Designing a minibinder against a Deinococcales ferredoxin

The target is a ferredoxin from Deinococcales, or possibly one domain of it, with this sequence: MSKPRFFPTRGHLMLCQNTSCKQRGADLLHLALTRALEQEHLMYYKSGGSIRYTTSGCLGACSYGPVMACYRQTPQGIEEGWYFGVTFPLAMKVARAVQQEDELPVEHRFNQG

The starting design is a minibinder of 63 residues: QSFREEARRNLFKDRAFFKRVYRLVFGEDASSPRSLAEIAELMSEWADKKGYSYSEVRRLLKQ

This is the structural model for those sequences.
Amino acid sequence: MSKPRFFPTRGHLMLCQNTSCKQRGADLLHLALTRALEQEHLMYYKSGGSIRYTTSGCLGACSYGPVMACYRQTPQGIEEGWYFGVTFPLAMKVARAVQQEDELPVEHRFNQG
Amino acid sequence: QSFREEARRNLFKDRAFFKRVYRLVFGEDASSPRSLAEIAELMSEWADKKGYSYSEVRRLLKQ
Repeated sequence: MSKPRFFPTRGHLMLCQNTSCKQRGADLLHLALTRALEQEHLMYYKSGGSIRYTTSGCLGACSYGPVMACYRQTPQGIEEGWYFGVTFPLAMKVARAVQQEDELPVEHRFNQG
Repeated sequence: QSFREEARRNLFKDRAFFKRVYRLVFGEDASSPRSLAEIAELMSEWADKKGYSYSEVRRLLKQ
């Protein structure tokens, strides 16, 4: 029996889809992100892309939604980027920074990591 | 009528609503008719997938 193929990634982005985030447009944001990440070849699927992008339940801080979390491995360990009030440009900036192995954006980031 | 057809008919008349949704998603003011068309298309694709009417979309995104 074959097993699922592993696709390494440079980072994982999670967009909160809890009720409070959805009321702040998280469903529309999710649709826009899915399309743009595929169009820019950032998705991890087969090759070229290095972003694993998923939705999630509550990530906390939903009153400041939409909330997005980013996790990636660096030489210094696992880096976490937690963002509130996420819009399409901010999410894409985070994704591109992960793809390019650049520093994570600081705007609307409510943690240090 | 579908949300898509109703939005096409009401894009200009209801532009304050479409501008507000554009700002929710993109974080900036819609500056052109192209920006309004862009958000209307995104909303239409979303509403088509969910089976939402125009009034349902307005209610769901009124917050």

Every structure and outcome here is computed by a prediction model, and real binding may differ.

We begin by changing the binder's Leu42 to Phe and Trp46 to His. Computed binding goes down sharply, and the model cannot place the binder reliably. In the parent, these third-helix residues both rest on the target's Leu28, with Leu42 also against Leu31 and Ala32. Phenylalanine may crowd that patch, while histidine offers less nonpolar surface than tryptophan.

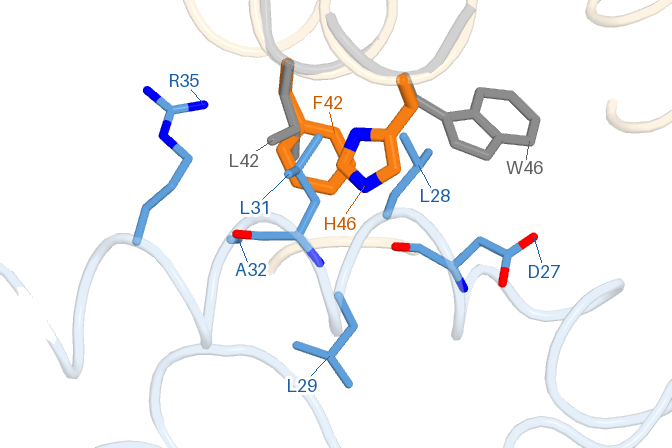
Leu42 to Phe and Trp46 to His are overlaid on the parent's pose near the target's Asp27, Leu28, Leu31 and Ala32, with old side chains gray, new ones orange and target residues blue. Only one of the repeated predictions is pictured each time, with dashes for its possible hydrogen bonds; only those that persist from model to model count as bonds in the text.

In the second helix, we change Val25 to Thr and Phe26 to Leu. This is a much poorer predicted binder, with no dependable pose. Val25 lies against the target's Leu28 and makes a backbone hydrogen bond with its Phe88, which the binder's Phe26 also contacts. Adding a hydroxyl and removing an aromatic ring could each weaken this oily contact.

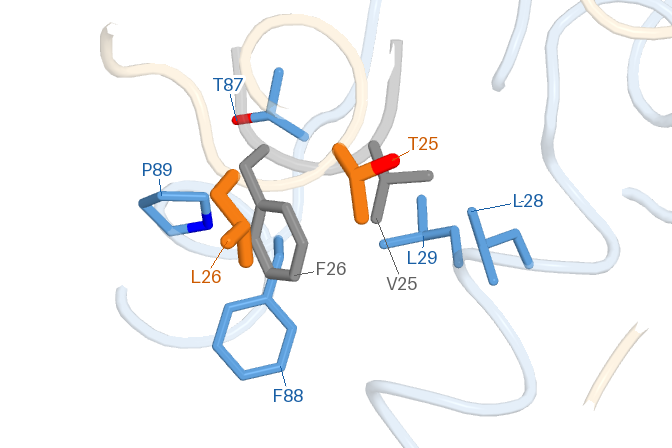
Val25 to Thr and Phe26 to Leu are shown with the target's Leu28, Leu29 and Phe88.

Next come Leu24 to Glu, Leu42 to Ile and Gln63 to Asn. Computed binding drops steeply, and the placement becomes uncertain. In the parent, Leu24 only grazes the target's Arg24 and Thr87, and Gln63 its Gln23. Isoleucine branches nearer the backbone than leucine and may fit the target's Leu28 patch less well, but the new charge could also be responsible.

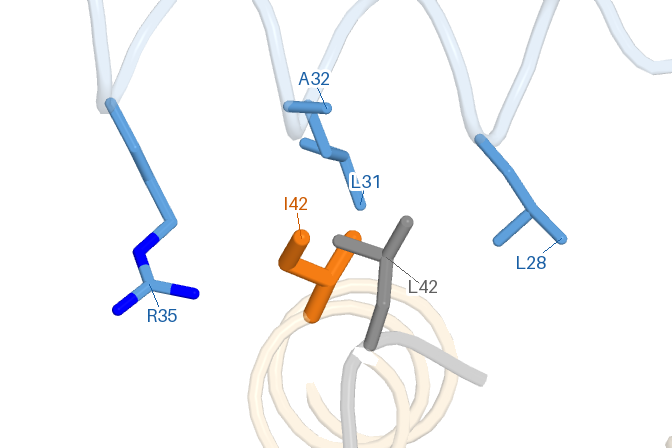
Leu42 to Ile is shown beside the target's Leu28, Leu31 and Ala32.

Pairing Leu24 to Val with Glu45 to Arg gives a far poorer predicted binder. No convincing complex emerges. The parent's Glu45 leans on the target's Leu31 and forms a salt bridge with its Arg35, so arginine here would plausibly turn attraction into repulsion. The shorter side chain at 24 may contribute too.

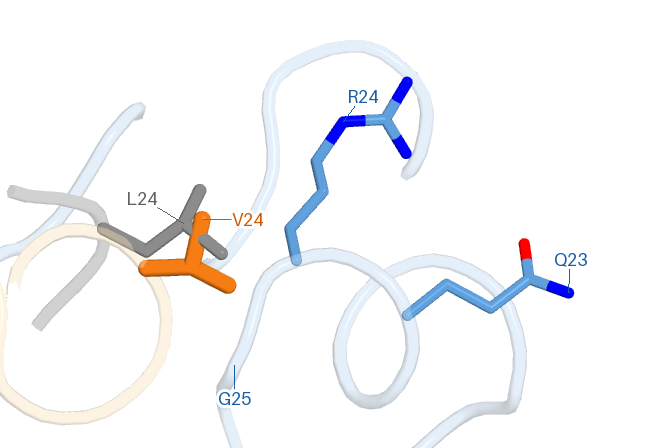
Leu24 to Val is overlaid on the parent's pose near the target's Gln23, Arg24 and Gly25.

Now we change Val21 to Asp, Leu24 to Phe and Phe26 to Trp. Computed binding goes down a long way, leaving the pose unresolved. Val21 just brushes the target's Leu28, where a charge is probably unwelcome. The two larger aromatics may also disturb how the second helix sits against the target's Phe88.

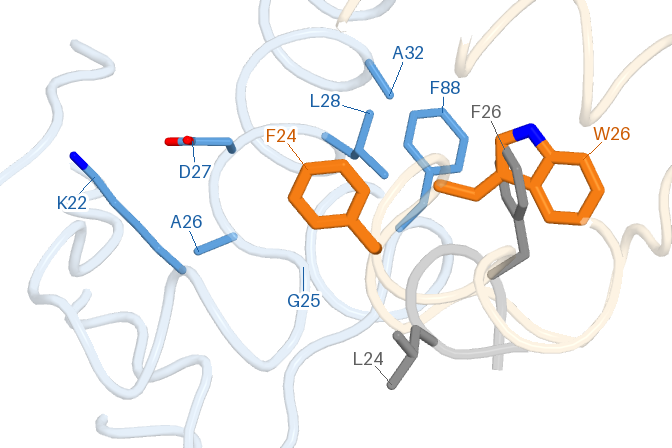
Leu24 to Phe and Phe26 to Trp are overlaid on the parent's pose near the target's Gly25, Leu28 and Phe88.

With Phe26 to Tyr and Glu45 to Ser, computed binding goes up. Tyrosine keeps the ring contact with the target's Phe88. Serine gives up the packing on the target's Leu31 but hydrogen bonds to its Arg35, and the binder's Glu41 takes over the salt bridge. Giving that arginine two partners may help, though neither change is tested alone. This variant becomes the parent.

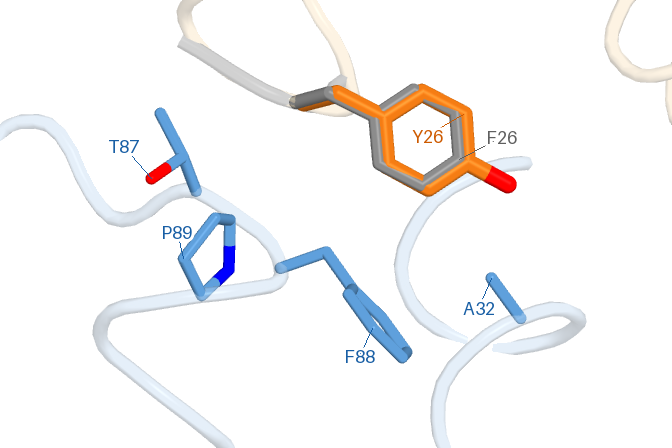
Phe26 to Tyr is shown with the target's Thr87, Phe88 and Pro89.

On this parent, we try Leu42 to Phe with Leu61 to Glu. The result is a much poorer predicted binder that finds no settled position. Phenylalanine may again be too bulky for the target's Leu28, Leu31 and Ala32. Leu61, in the binder's tail, lightly touches the target's Lys22, Gln23, Gly25 and Leu28, and the nearby Asp27 might repel a glutamate.

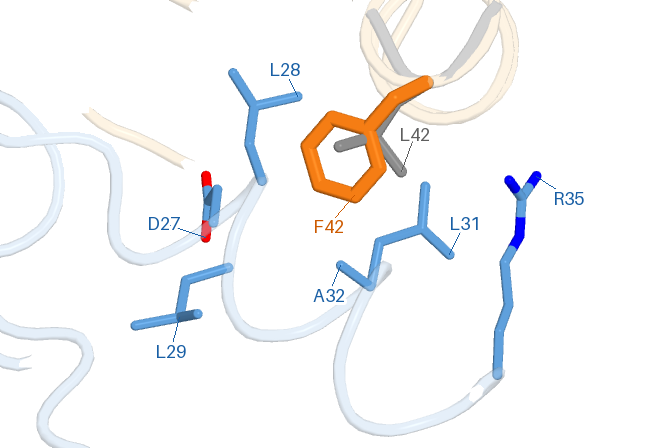
Leu42 to Phe is overlaid on the parent's pose near the target's Leu28, Leu31 and Ala32.

Another variant combines Tyr26 to Ile, Met43 to Lys and Leu60 to Phe. Computed binding falls heavily, and no pose can be trusted. The ring that meets the target's Phe88 is gone, and a charged side chain replaces the methionine lying on its Leu28. Either looks costly, whereas Leu60, in the fourth helix, hardly reaches the target's Gln23.

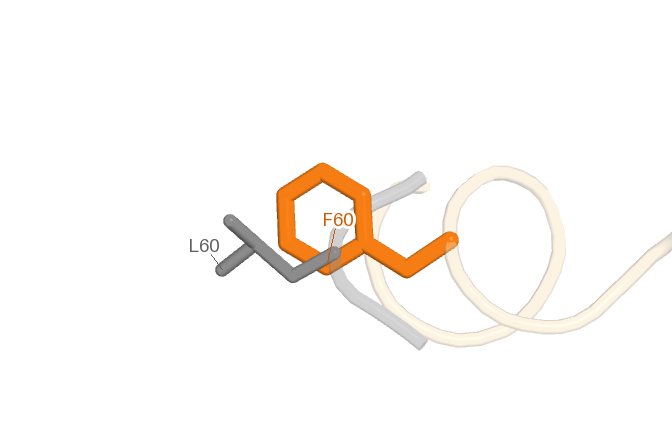
Leu60 to Phe is overlaid on the parent's pose, with no target residue near enough to draw.

What about Glu41 to Arg, Leu42 to Glu and Lys50 to Glu? That makes a far poorer predicted binder. It docks differently, with neither 41 nor 42 in lasting contact, and Glu50, formerly a lysine skimming the target's Asp27, pairs with its Arg96. That new salt bridge apparently cannot replace the old one to the target's Arg35 together with the packing of Leu42.

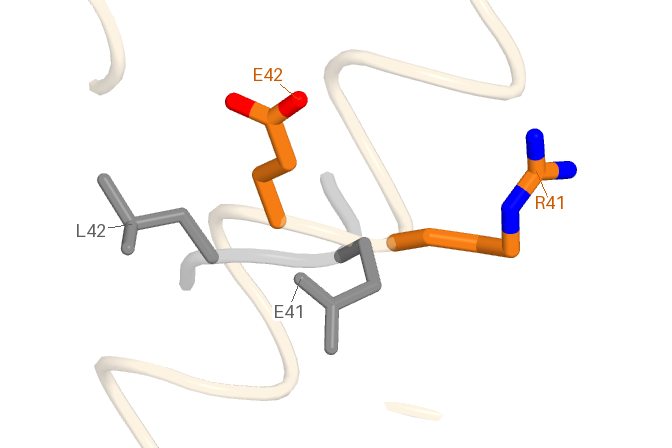
Leu42 to Glu and Glu41 to Arg are shown with the parent overlaid on the new pose and no target residue near enough to draw.

We then take Val21 to Ile, Leu42 to Phe and Leu61 to Ala. Computed binding goes down greatly, with no reliable placement. The parent's Val21 and Leu61 make only glancing contact with the target's Leu28, while Leu42 sits firmly against it. Every variant with Phe42 has lost its pose, which suggests a poor fit, although other changes always accompany it.

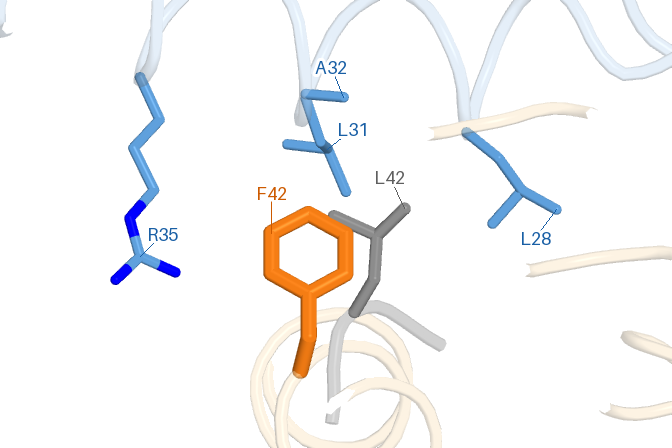
Leu42 to Phe is shown with the target's Leu28, Leu31, Ala32 and Arg35.

Next we change Val25 to Leu, Trp46 to Tyr and Leu61 to Asn. This variant is a better predicted binder. The pose shifts. Leu25 stays on the target's Leu28, while the backbone hydrogen bond to its Phe88 passes to the binder's Leu24, which now lies against the target's Gly25. Tyr46 keeps the tryptophan's hydrogen bond to the target's Asp27 and covers both Leu28 and Leu31. The binder's Lys49 also settles on that Leu31, and Asn61 remains peripheral.

The binder's Tyr26 loses its packing on the target's Phe88, and Glu41 loses its salt bridge. The new seating seems to outweigh these losses, but we cannot credit any single change. All three are carried into the new parent.

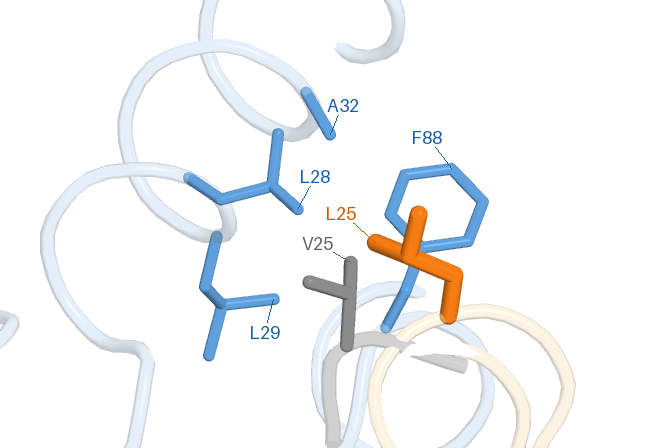
Val25 to Leu is shown with the target's Leu28, Leu29, Ala32 and Phe88.

From here, Leu24 to Lys, Leu60 to Phe and Lys62 to Phe send computed binding down steeply. In the parent, these residues make backbone hydrogen bonds to the target's Phe88, Gly25 and Gln23, respectively. All three lose them as the binder shifts, and the binder's Tyr46 and Lys49 leave the target's Leu31, while its Tyr52 lets go of Asp27. Phe62 finds the target's Gly25 and Leu28, and Leu25 regains the bond to Phe88, but this seems too little compensation.

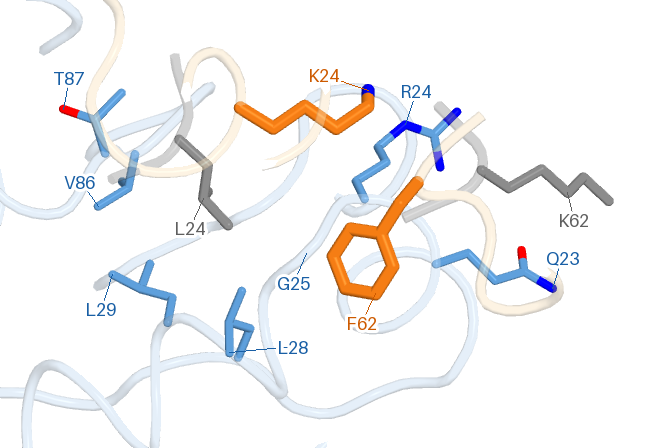
Leu24 to Lys and Lys62 to Phe are shown with the target's Gln23, Gly25, Leu28 and Thr87.

Changing Lys49 to Trp and Lys62 to Gln yields a much poorer predicted binder. Tryptophan still contacts the target's Leu31, but Gln62 loses the backbone bond to its Gln23. The binder's Tyr46 slides from the target's Asp27 and Leu28 toward Ala32 and Arg35, and Leu25 also leaves Leu28, where the binder's Val21 moves in. The large ring may be displacing its neighbors, or the loosened tail may let them drift.

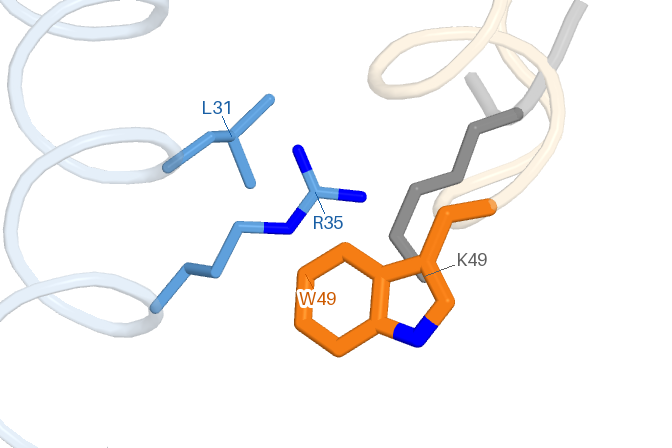
Lys49 to Trp is shown beside the target's Leu31 and Arg35.

With Lys50 to Tyr, Leu60 to His and Gln63 to Tyr, computed binding goes down. The binder adopts a different pose. Position 50 trades its salt bridge to the target's Asp27 for packing around Ala36 and Phe88 and a hydrogen bond to Glu40. His60 lies on the target's Asp27, Leu28 and Leu31, and Tyr63 on its Lys22, Gln23 and Asp27, without the glutamine's hydrogen bonds. These fresh contacts appear to be worth less than the polar network they replace.

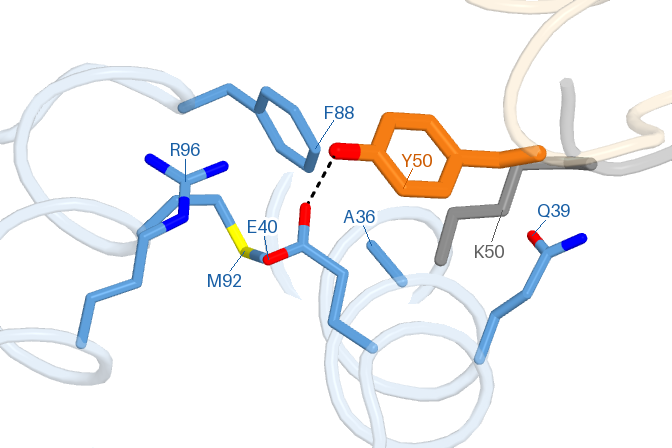
Lys50 to Tyr is shown near the target's Ala36, Gln39, Glu40 and Phe88, with the parent overlaid on the new pose.

Now take Leu24 to Asp and Tyr26 to Ala. We get a far poorer predicted binder whose position is uncertain. Aspartate puts a charge where leucine lies against the target's Gly25, next to the backbone bond with Phe88. Tyr26 now only skims the target's Pro89, though its ring might support the binder's own fold.

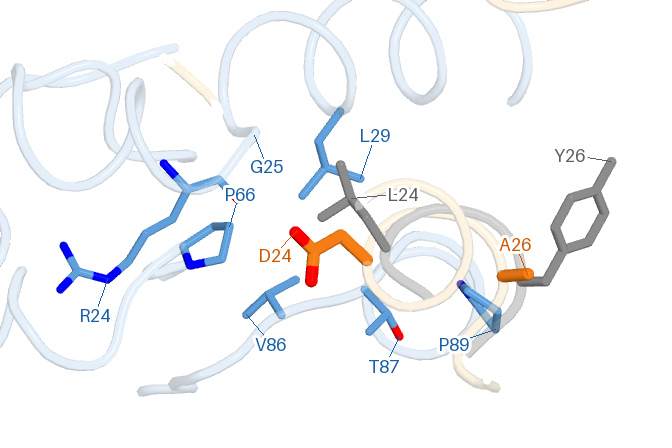
Leu24 to Asp and Tyr26 to Ala are overlaid on the parent's pose near the target's Gly25, Thr87 and Pro89.

For Asn10 to Arg, Leu24 to Glu and Asn61 to Leu, computed binding goes down sharply. The model again finds no reliable pose. Asn10, in the first helix, has no persistent target contact, and Asn61 touches only lightly. Suspicion falls on replacing the leucine against the target's Gly25 with a charge, but that remains an inference.

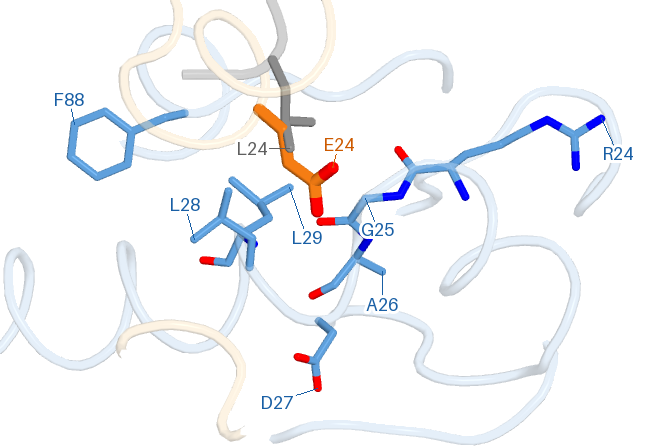
Leu24 to Glu is overlaid on the parent's pose near the target's Arg24, Gly25 and Phe88.

The best design overall carries Val25 to Leu, Phe26 to Tyr, Glu45 to Ser, Trp46 to Tyr and Leu61 to Asn. It is a far better predicted binder than the starting design, with a confidently modelled interface and this sequence: QSFREEARRNLFKDRAFFKRVYRLLYGEDASSPRSLAEIAELMSSYADKKGYSYSEVRRLNKQ

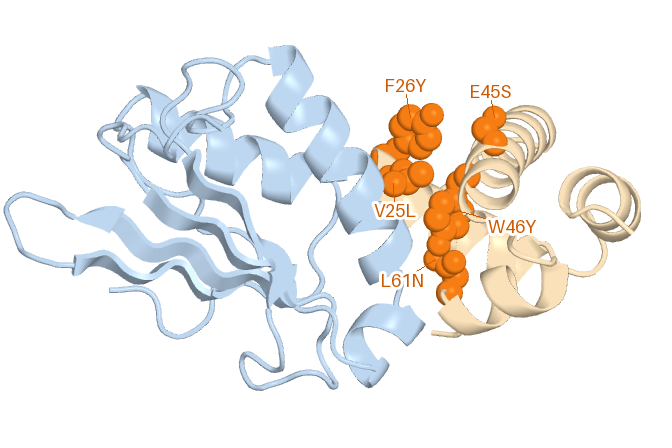
The final complex has the target in pale blue, the binder in pale orange and the side chains that differ from the start as orange spheres.

So what does this target want? The predictions favor nonpolar cover for its Leu28 and Leu31, supplied by the binder's Leu25, the ring of Tyr46 and the long chain of Lys49. They favor hydrogen bond donors and a positive charge around the target's Asp27, from Tyr46, Tyr52 and Lys50. They also favor a close backbone fit. The binder's Leu24 bonds to the target's Phe88, Leu60 bonds to Gly25 while resting on Lys22 and Asp27, and Lys62 and Gln63 bond to Gln23, with Gln63 also holding Arg24.

Since changes always come in groups, the cautions are tentative. The predictions favor keeping leucine at binder position 24 and an aromatic no larger than tyrosine at 26, along with leucine at 42, which matters at least in the earlier pose. They disfavor charges at 21, 24, 42 and 43, arginine facing the target's Arg35, and bulky rings at 49, 50, 60, 62 and 63, where new contacts tend to come at the expense of the existing fit.